Biochemist: The target is a ParB/Sulfiredoxin domain-containing protein from Bacillaceae, and a 66-residue minibinder is docked against it.
Target sequence: MKLMKLSPAFKPCQPVEGEEVFANGVIRWNISKMQEYIDAHPEEIEFKQMEMKLLTNEYTNIDLDHVPTVDLSTPIILVEFNPKIQDHLIDGRHRVTRARELGVTTLPAYKLTRDQHILFLASQTGYEAYVRYWNEKARNWYEDERKR
Starting binder sequence: MRELLKKFTPDVLDMIRDFAKYFLENSNIKTYEEAWDYAVRQQLASMDVDESLYDEVVDALEKYRQ

Predicted structure:
């Protein structure tokens, strides 16, 4: 996995009122702008049927009243989060919850590469923290592969 | 509380350590302990955890700070 360098060209994708945000600690993504990008560039975005048993990240903030209302045909969004976690759920946790309740084994998914999803980081601070995080994980991955 | 603490897996704790190191180097925060505290609280906020639980969670996770 390649290490990241901070890009002086990075511009925070700050959300405006009404836009959805996904947050993981200090890192925030503008989901609304990410979806606009997917809609505008379908040929650049990997699309696949994602097996629910392969999703490993924990889901919090589940609104149980929302779960039965979801449309399972709307693709979920996966990202390359770190060198080991290549299918990290960033949008669609209620759809995944509903699919598991119904015994549905796959859902349609868009997958964004590292270089695609970082465009939607909502702040300079989140971007810099993510770059540091990615590089720590990438160095550990290289050391594990080379020293064994 | 026990179920909430389970969500702080080794991968999440590693991420929090990296965030704490970033803030120690790139903010007004003066000590690693304060940076860790801040990073844990940001993680809890992103999980929509009730603020009334923050102090107890921070105390419980202190042993993983290093």
């Amino acid at each position: 996995m390649k290490l990241m360098k901070l890009s002086p060209a990075f511009k925070p994708c700050q959300p405006v009122e009404g836009e959805e945000v996904f947050a993981n600690g200090v890192i925030r993504w503008n989901i609304s702008k990410m979806q606009e990008y997917i809609d505008a560039h379908p040929e650049e975005i990997e699309f696949k049927q994602m097996e629910m048993k392969l999703l490993t990240n924990e889901y919090t903030n589940i609104d149980l009243d929302h779960v039965p209302t979801v449309d399972l045909s709307t693709p979920i969004i996966l990202v390359e989060f770190n060198p080991k976690i290549q299918d990290h759920l960033i949008d669609g946790r209620h759809r995944v919850t509903r699919a598991r309740e119904l015994g549905v084994t796959t859902l349609p998914a868009y997958k964004l590469t590292r270089d695609q999803h970082i465009l939607f980081l909502a702040s300079q601070t989140g971007y810099e923290a993510y770059v540091r995080y990615w590089n720590e994980k990438a160095r550990n991955w290289y050391e594990d592969e080379r020293k064994r | 509380m026990r179920e909430l603490l389970k969500k702080f897996t080794p991968d999440v704790l590693d991420m929090i350590r990296d965030f704490a190191k970033y803030f120690l180097e790139n903010s007004n925060i003066k000590t690693y302990e304060e940076a860790w505290d801040y990073a844990v609280r940001q993680q809890l906020a992103s999980m929509d955890v009730d603020e009334s639980l923050y102090d107890e969670v921070v105390d419980a996770l202190e042993k993983y700070r290093q």
Everything said here about structure or binding is a structure prediction model's reasonable guess, not a laboratory measurement. The first step combines Asp18Ile, Phe19Leu and Ser27Thr. Are these mutations predicted to impair binding?

Structural biologist: No, binding is predicted to improve, and all three mutations carry forward. Asp18, in the binder's second helix, packs on the target's Tyr133 and Glu136, with its negative charge close to that glutamate. Ile18 keeps both contacts and adds the target's Arg132 and Lys137. Removing the like charge probably helps. Leu19 keeps only Ala129 of the target residues Phe19 packed on (Val26, Ile27 and Ala129), and residue 27, in a loop, has no steady target contact either way. The three are not separated, so none can claim the gain.

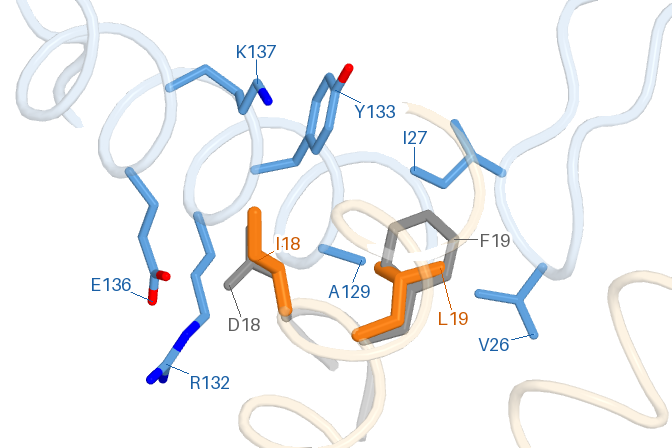
Close-up of Asp18Ile and Phe19Leu, with the old side chains in gray, the new ones in orange and target residues, including Ala129, Arg132, Tyr133 and Glu136, in blue. In every panel, a dashed line is a polar contact in that particular model; the discussion ignores those that don't recur across predictions.

Biochemist: Next come Tyr22Leu, in helix 2, and Asp48Phe, in a loop. What is their predicted effect on binding?

Structural biologist: Negative, and strongly so; the best design so far stays as it was. In that design, Tyr22 hydrogen-bonds to the target's Glu128 and packs on Glu128, Ala129 and Arg132, while Asp48 hydrogen-bonds to the target's Asn61. With both replaced, the model no longer places the binder reliably. Neither leucine nor phenylalanine has a side chain that can hydrogen-bond, which may be the problem, though the pair can't be untangled.

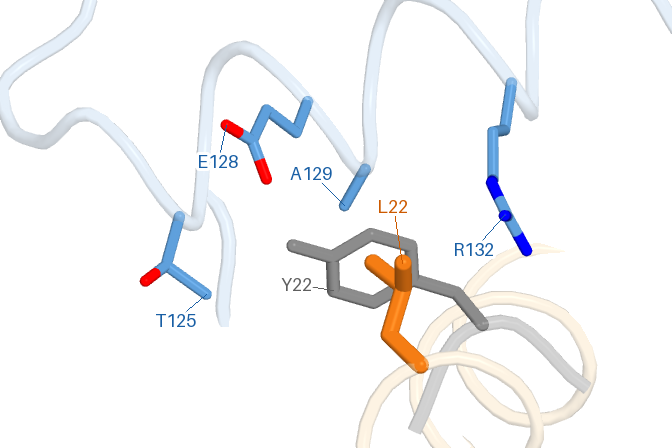
Close-up of Tyr22Leu beside the target's Thr125, Glu128, Ala129 and Arg132.

Biochemist: Label the Lys21Arg, Tyr38Phe, Gln42Glu variant as a predicted gain, loss or neutral.

Structural biologist: Neutral, so the best design so far is kept unchanged. Glu42, in helix 3, packs on the target's Gly25 and Val26 just as Gln42 does. Residue 38 only grazes Val26 with or without its hydroxyl. Arg21 sits near the target's Arg132, a like charge, and Tyr22 loses its packing on that arginine. The swaps are mild in size and shape, which probably explains the small effect.

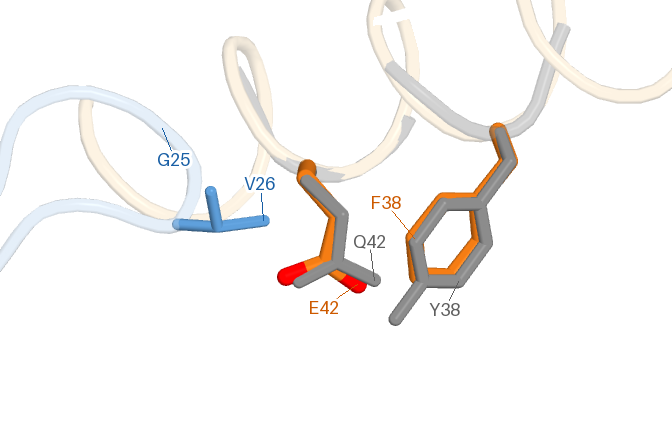
Close-up of Gln42Glu and Tyr38Phe beside the target's Gly25 and Val26.

Biochemist: Then Asp14Val, Glu25Ser and Ser46Val are made together. Do they impair predicted binding?

Structural biologist: Yes, badly, and none is kept. Asp14 and Glu25, both in helix 2, form salt bridges with the target's Lys137 and Arg132. Ser46, in helix 3, packs on Ala23, Asn24 and Gly25, and its side chain hydrogen-bonds to the backbone of Gly25. The variant has no dependable predicted pose. Losing two charge pairs at once is a likely cause, but the valine at 46 may contribute.

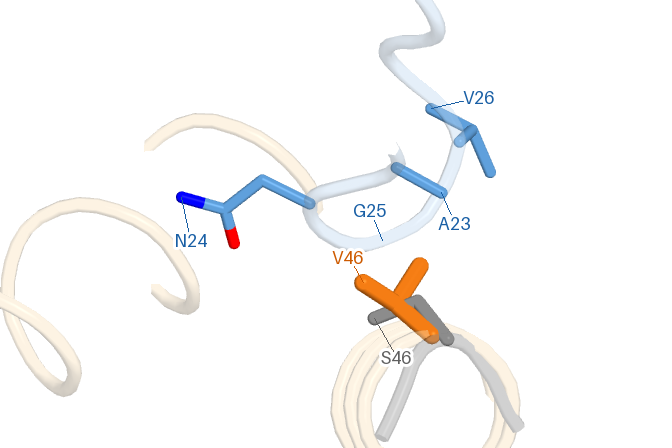
Close-up of Ser46Val, the variant laid onto the earlier design's pose, with the target's Ala23, Asn24, Gly25 and Val26.

Biochemist: What do Ile18Met and Glu25Leu do to predicted binding?

Structural biologist: Negative, again by a wide margin, so the best design so far stands. Ile18 packs on the target's Arg132, Tyr133, Glu136 and Lys137, and Glu25 pairs with Arg132. The model loses confidence in the whole arrangement. Methionine is still hydrophobic, whereas leucine at 25 cannot pair with Arg132; that makes the lost charge a reasonable suspect, not a proven one.

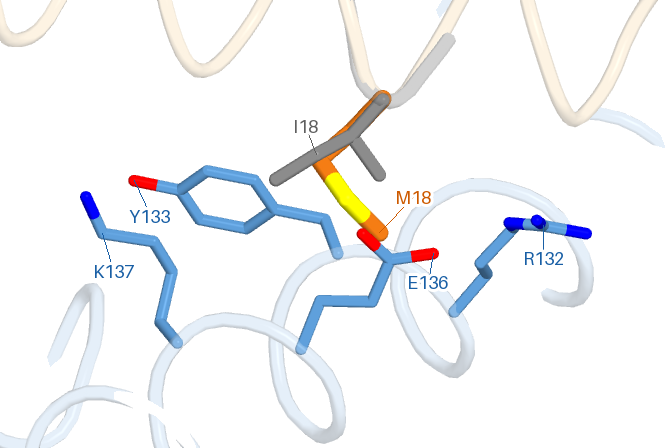
Close-up of Ile18Met, the variant laid onto the earlier design's pose, with the target's Arg132, Tyr133, Glu136 and Lys137.

Biochemist: Label Lys7Arg with Asp11Ile: predicted gain, loss or neutral?

Structural biologist: Loss, a plain one but not a collapse; neither mutation is kept. Lys7, in helix 1, has a salt bridge with the target's Glu58 and packs on Thr60. Arg7 packs on Thr60 and Asn61 without that salt bridge. Asp11, in helix 2, has only slight contact with Ile85 and Lys137, while Ile11 packs on Phe81 and Ile85. The added greasy contact apparently doesn't make up for what is lost, which includes the packing of Ser46 on the target's Ala23.

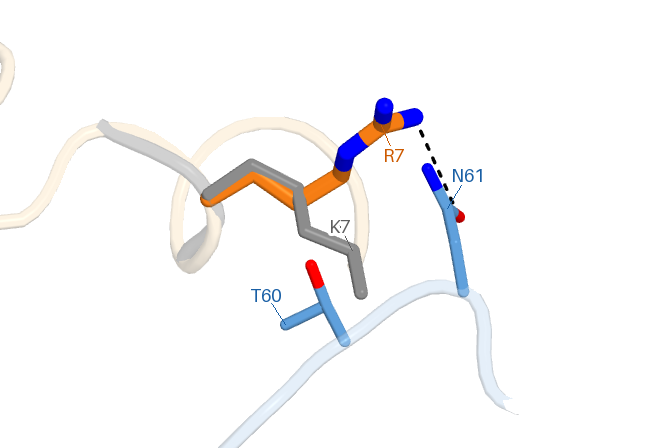
Close-up of Lys7Arg, the old binder laid onto the new pose, with the target's Thr60 and Asn61.

Biochemist: Position 18 comes up again, with Ile18Gln alongside Glu25Tyr. Is this pair predicted to impair binding?

Structural biologist: Yes, severely, and the best design so far is unchanged. Ile18's packing across Arg132 to Lys137 and Glu25's salt bridge with Arg132 are both put at risk, and no trustworthy pose emerges. Tyrosine carries no negative charge to offer Arg132, a plausible weakness, but polar glutamine at 18 could be just as much to blame.

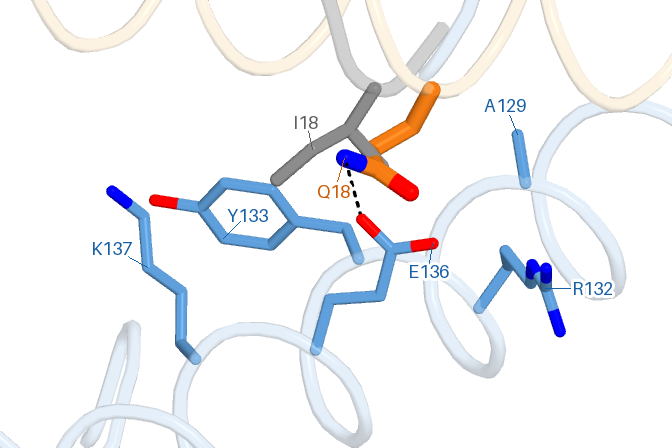
Close-up of Ile18Gln beside the target's Ala129, Arg132, Tyr133, Glu136 and Lys137.

Biochemist: What is the predicted effect of Lys21Glu, Glu25Leu and Gln42Asn?

Structural biologist: Negative, with a large drop; nothing carries forward. Lys21 has only marginal contact with the target's Arg132, Glu25 forms a salt bridge with it, and Gln42 packs on Gly25 and Val26. The variant's placement is too uncertain to read new contacts. A glutamate at 21 might be expected to suit Arg132, but it evidently doesn't rescue a design that has also lost Glu25.

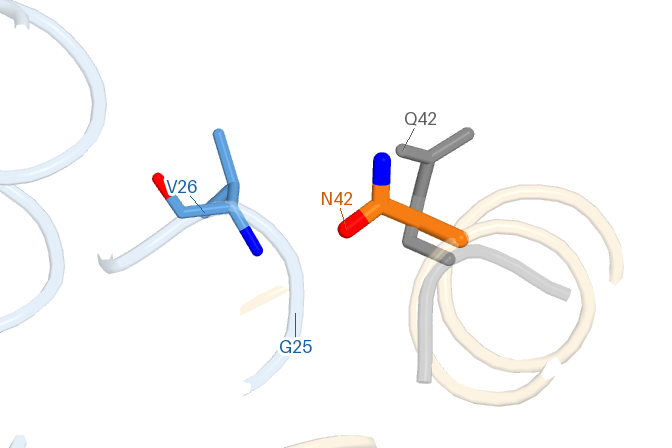
Close-up of Gln42Asn beside the target's Gly25 and Val26.

Biochemist: Label Lys7Ile, Asp14Asn and Lys21His together: predicted gain, loss or neutral?

Structural biologist: Loss, and a large one, leaving the best design so far in place. Lys7 pairs with the target's Glu58 and Asp14 with Lys137. Isoleucine and asparagine are uncharged, so neither salt bridge can form, which probably matters here. The prediction gives no firm pose, and the share due to each mutation is unknown.

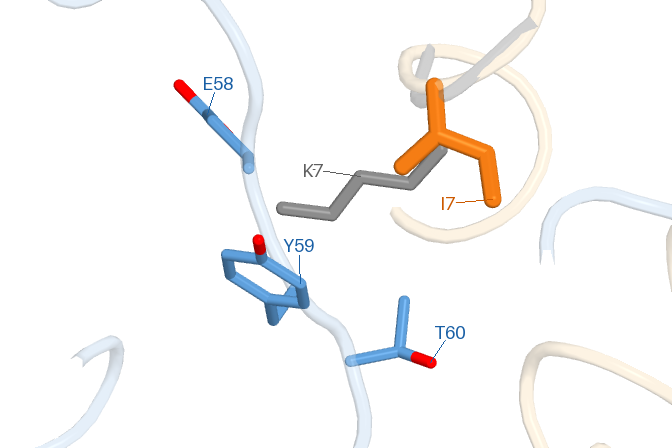
Close-up of Lys7Ile, the variant laid onto the earlier design's pose, with the target's Glu58, Tyr59 and Thr60.

Biochemist: Do Asp14Pro and Met47Ile impair predicted binding?

Structural biologist: Yes, clearly, though less drastically than the last set; both are dropped. Pro14 just grazes the target's Lys137, which Asp14 holds by a salt bridge. Ile47, in helix 3, still packs on Thr60, but the hydrogen bond from Met47's backbone to Thr60 disappears. Asp11 gains hydrogen bonds to Asn82 and Tyr133, while Ile18 loses Lys137 and Leu19 loses Ala129. The missing charge at 14 is a likely part of the cost.

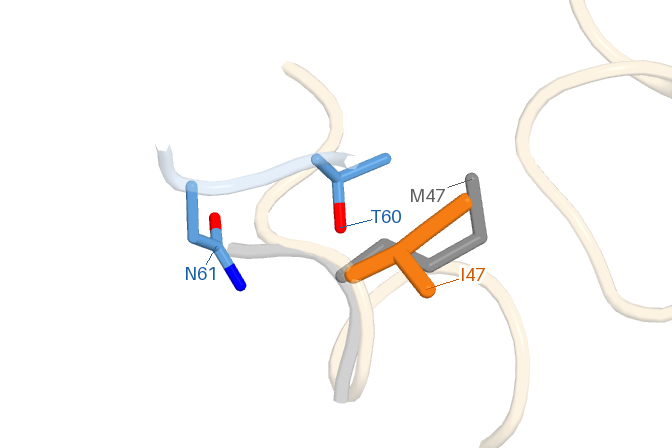
Close-up of Met47Ile beside the target's Thr60 and Asn61.

Biochemist: Next, Phe23Val and Asp48Ser. What is the predicted effect?

Structural biologist: Negative, and heavily so; the best design so far remains. Phe23, in helix 2, packs on the target's Val26, and Asp48 packs on and hydrogen-bonds to Asn61. The new pose can't be relied on. Valine is much smaller than phenylalanine and may cover Val26 poorly, but the change at 48 clouds that reading.

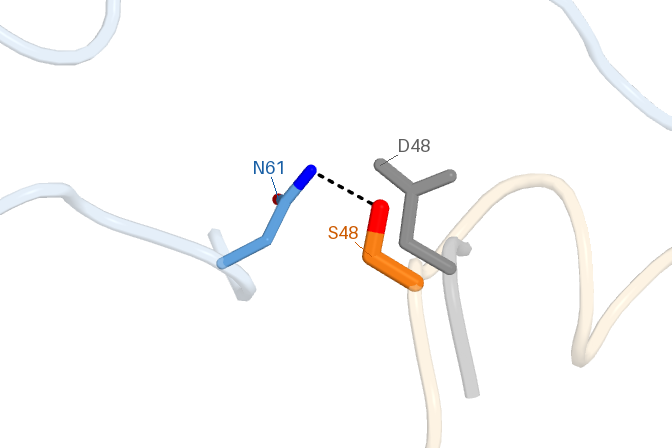
Close-up of Asp48Ser beside the target's Asn61.

Biochemist: Label Phe23Asn with Met47Leu: predicted gain, loss or neutral?

Structural biologist: Loss, another large one, and neither is retained. Phe23 faces Val26, and Met47 packs on Thr60, with its backbone hydrogen-bonded there too. The model finds no convincing pose for the variant. Polar asparagine is a poor match for Val26, a probable factor, though leucine at 47 isn't cleared.

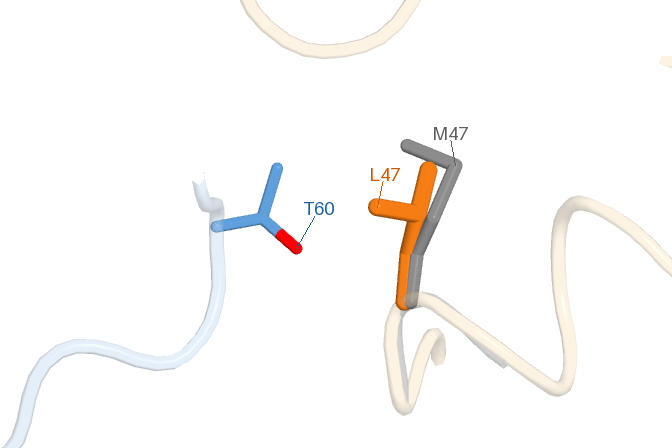
Close-up of Met47Leu, the variant laid onto the earlier design's pose, with the target's Thr60.

Biochemist: Now Asp11Glu and Lys21Arg. Are they predicted to impair binding?

Structural biologist: No, they are predicted to improve it, and both join the best design so far. Asp11 has only light contact with the target's Ile85 and Lys137; Glu11 packs on Ile85 and forms a salt bridge with Lys137. Arg21 gains a salt bridge with Glu136, despite lying near Arg132. The longer acid at 11 probably reaches its partner better. Lys21Arg was also in the earlier neutral trio, but the two mutations here aren't tested apart.

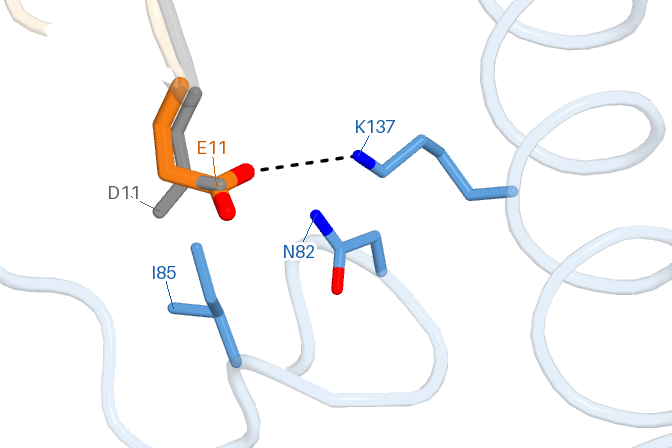
Close-up of Asp11Glu beside the target's Asn82, Ile85 and Lys137.

Biochemist: From that new design, what do Glu11Asn and Tyr22Pro do to predicted binding?

Structural biologist: Negative, by a large margin, so Glu11 and Tyr22 stay. Asparagine can't form Glu11's salt bridge with Lys137, and proline lacks the ring and hydroxyl that Tyr22 brings to Glu128, Ala129 and Arg132. The predicted pose falls apart. Proline also tends to disturb helices, a likely contributor in helix 2.

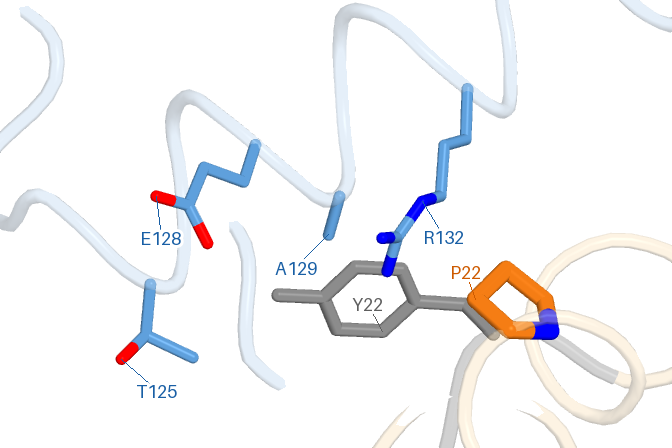
Close-up of Tyr22Pro beside the target's Thr125, Glu128, Ala129 and Arg132.

Biochemist: Label Ile18Ala with Ser46Arg: predicted gain, loss or neutral?

Structural biologist: Loss, a large one, and the best design so far is untouched. Ile18 packs on four target residues, Arg132, Tyr133, Glu136 and Lys137; Ser46 packs on Ala23, Asn24 and Gly25. No pose is predicted with confidence. Arginine is far bulkier than serine and may not fit where Ser46 sits, but alanine's smaller surface at 18 could also hurt.

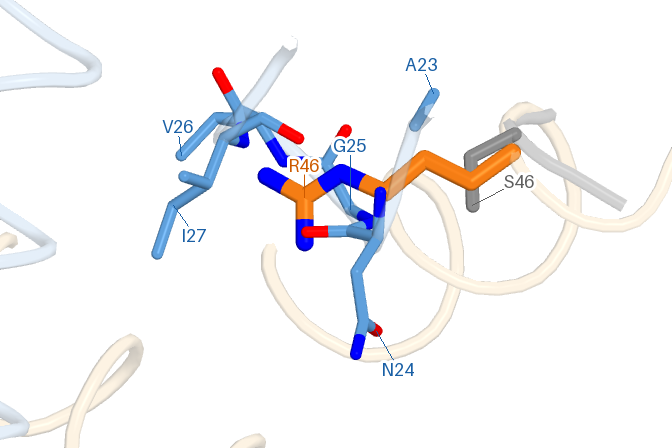
Close-up of Ser46Arg, the variant laid onto the earlier design's pose, with the target's Ala23, Asn24, Gly25, Val26 and Ile27.

Biochemist: Do Arg2Lys, in helix 1, and Val12Lys, in helix 2, impair predicted binding?

Structural biologist: No, predicted binding improves, and both carry forward. The contacts don't explain why: residue 2 has no steady target contact before or after, Lys12 merely brushes the target's Asn24, and Met15 even loses its packing on Ile27.

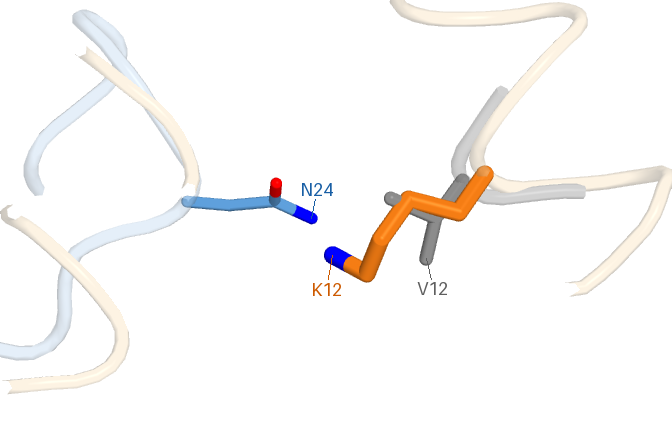
Close-up of Val12Lys beside the target's Asn24.

Biochemist: On that design, what is the predicted effect of Glu11Phe, Arg21Val and Met47Gln?

Structural biologist: Negative, and strongly; all three are rejected. Glu11 now hydrogen-bonds to the target's Asn82 and Tyr133 as well as pairing with Lys137. Phe11 packs on Phe81, Ile85 and His88 instead. Val21 hardly meets Arg132, Gln47 still packs on Thr60, and Asp48 loses Asn61. Giving up Glu11's polar and charged contacts for greasy ones probably costs more than it returns, as Ile11 also hinted.

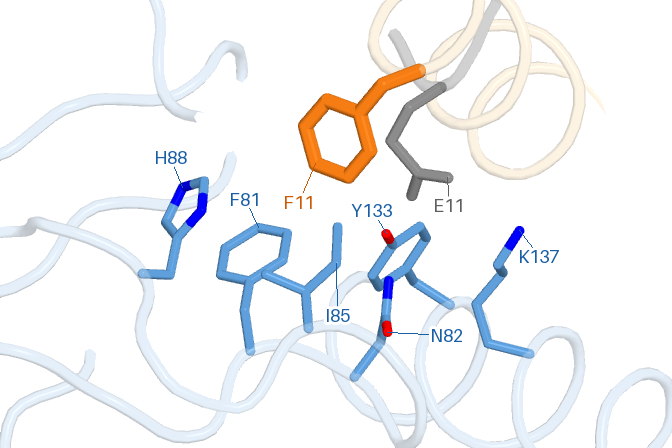
Close-up of Glu11Phe beside the target's Phe81, Asn82, Ile85, His88, Tyr133 and Lys137.

Biochemist: So which design ends up best?

Structural biologist: The one carrying Arg2Lys, Asp11Glu, Val12Lys, Asp18Ile, Phe19Leu, Lys21Arg and Ser27Thr. It is predicted to bind far better than the start.
Final binder sequence: MKELLKKFTPEKLDMIRILARYFLENTNIKTYEEAWDYAVRQQLASMDVDESLYDEVVDALEKYRQ

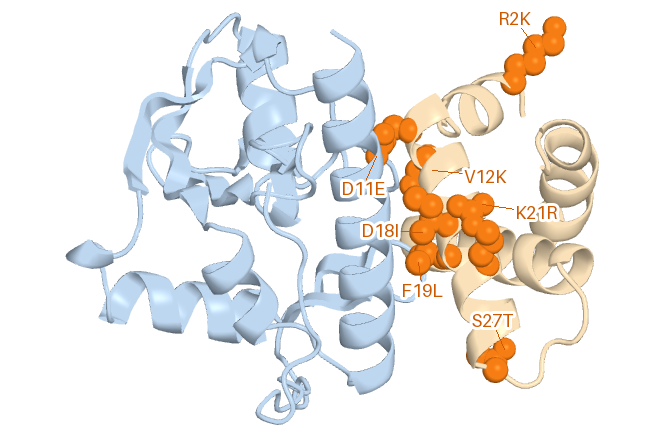
The whole final complex, target in pale blue and binder in pale orange, with side chains that differ from the start as orange spheres.

Biochemist: What does this target want from a binder?

Structural biologist: The predictions favor a second helix that mixes acids with hydrophobic residues. Acids belong at 11, 14 and 25, facing Lys137 and Arg132; every uncharged replacement tried there sits in a losing variant. Glutamate is the best choice seen at 11. Position 18 favors isoleucine over the original aspartate, while methionine, glutamine and alanine appear only in losing sets. Keep aromatic Tyr22 against Glu128, Ala129 and Arg132, and Phe23 against Val26.

Elsewhere, keep small Ser46 by Gly25, Asp48 by Asn61, and Lys7 and Met47 by Thr60. Gln42 tolerates glutamate. At 21, arginine is acceptable and lysine workable. What to avoid is stripping charge from the acidic positions, shrinking Phe23, or putting bulk at 46. Since every step changes several residues at once, these are leanings for each position, not isolated proofs, and the benefit of the lysines at 2 and 12 remains unexplained.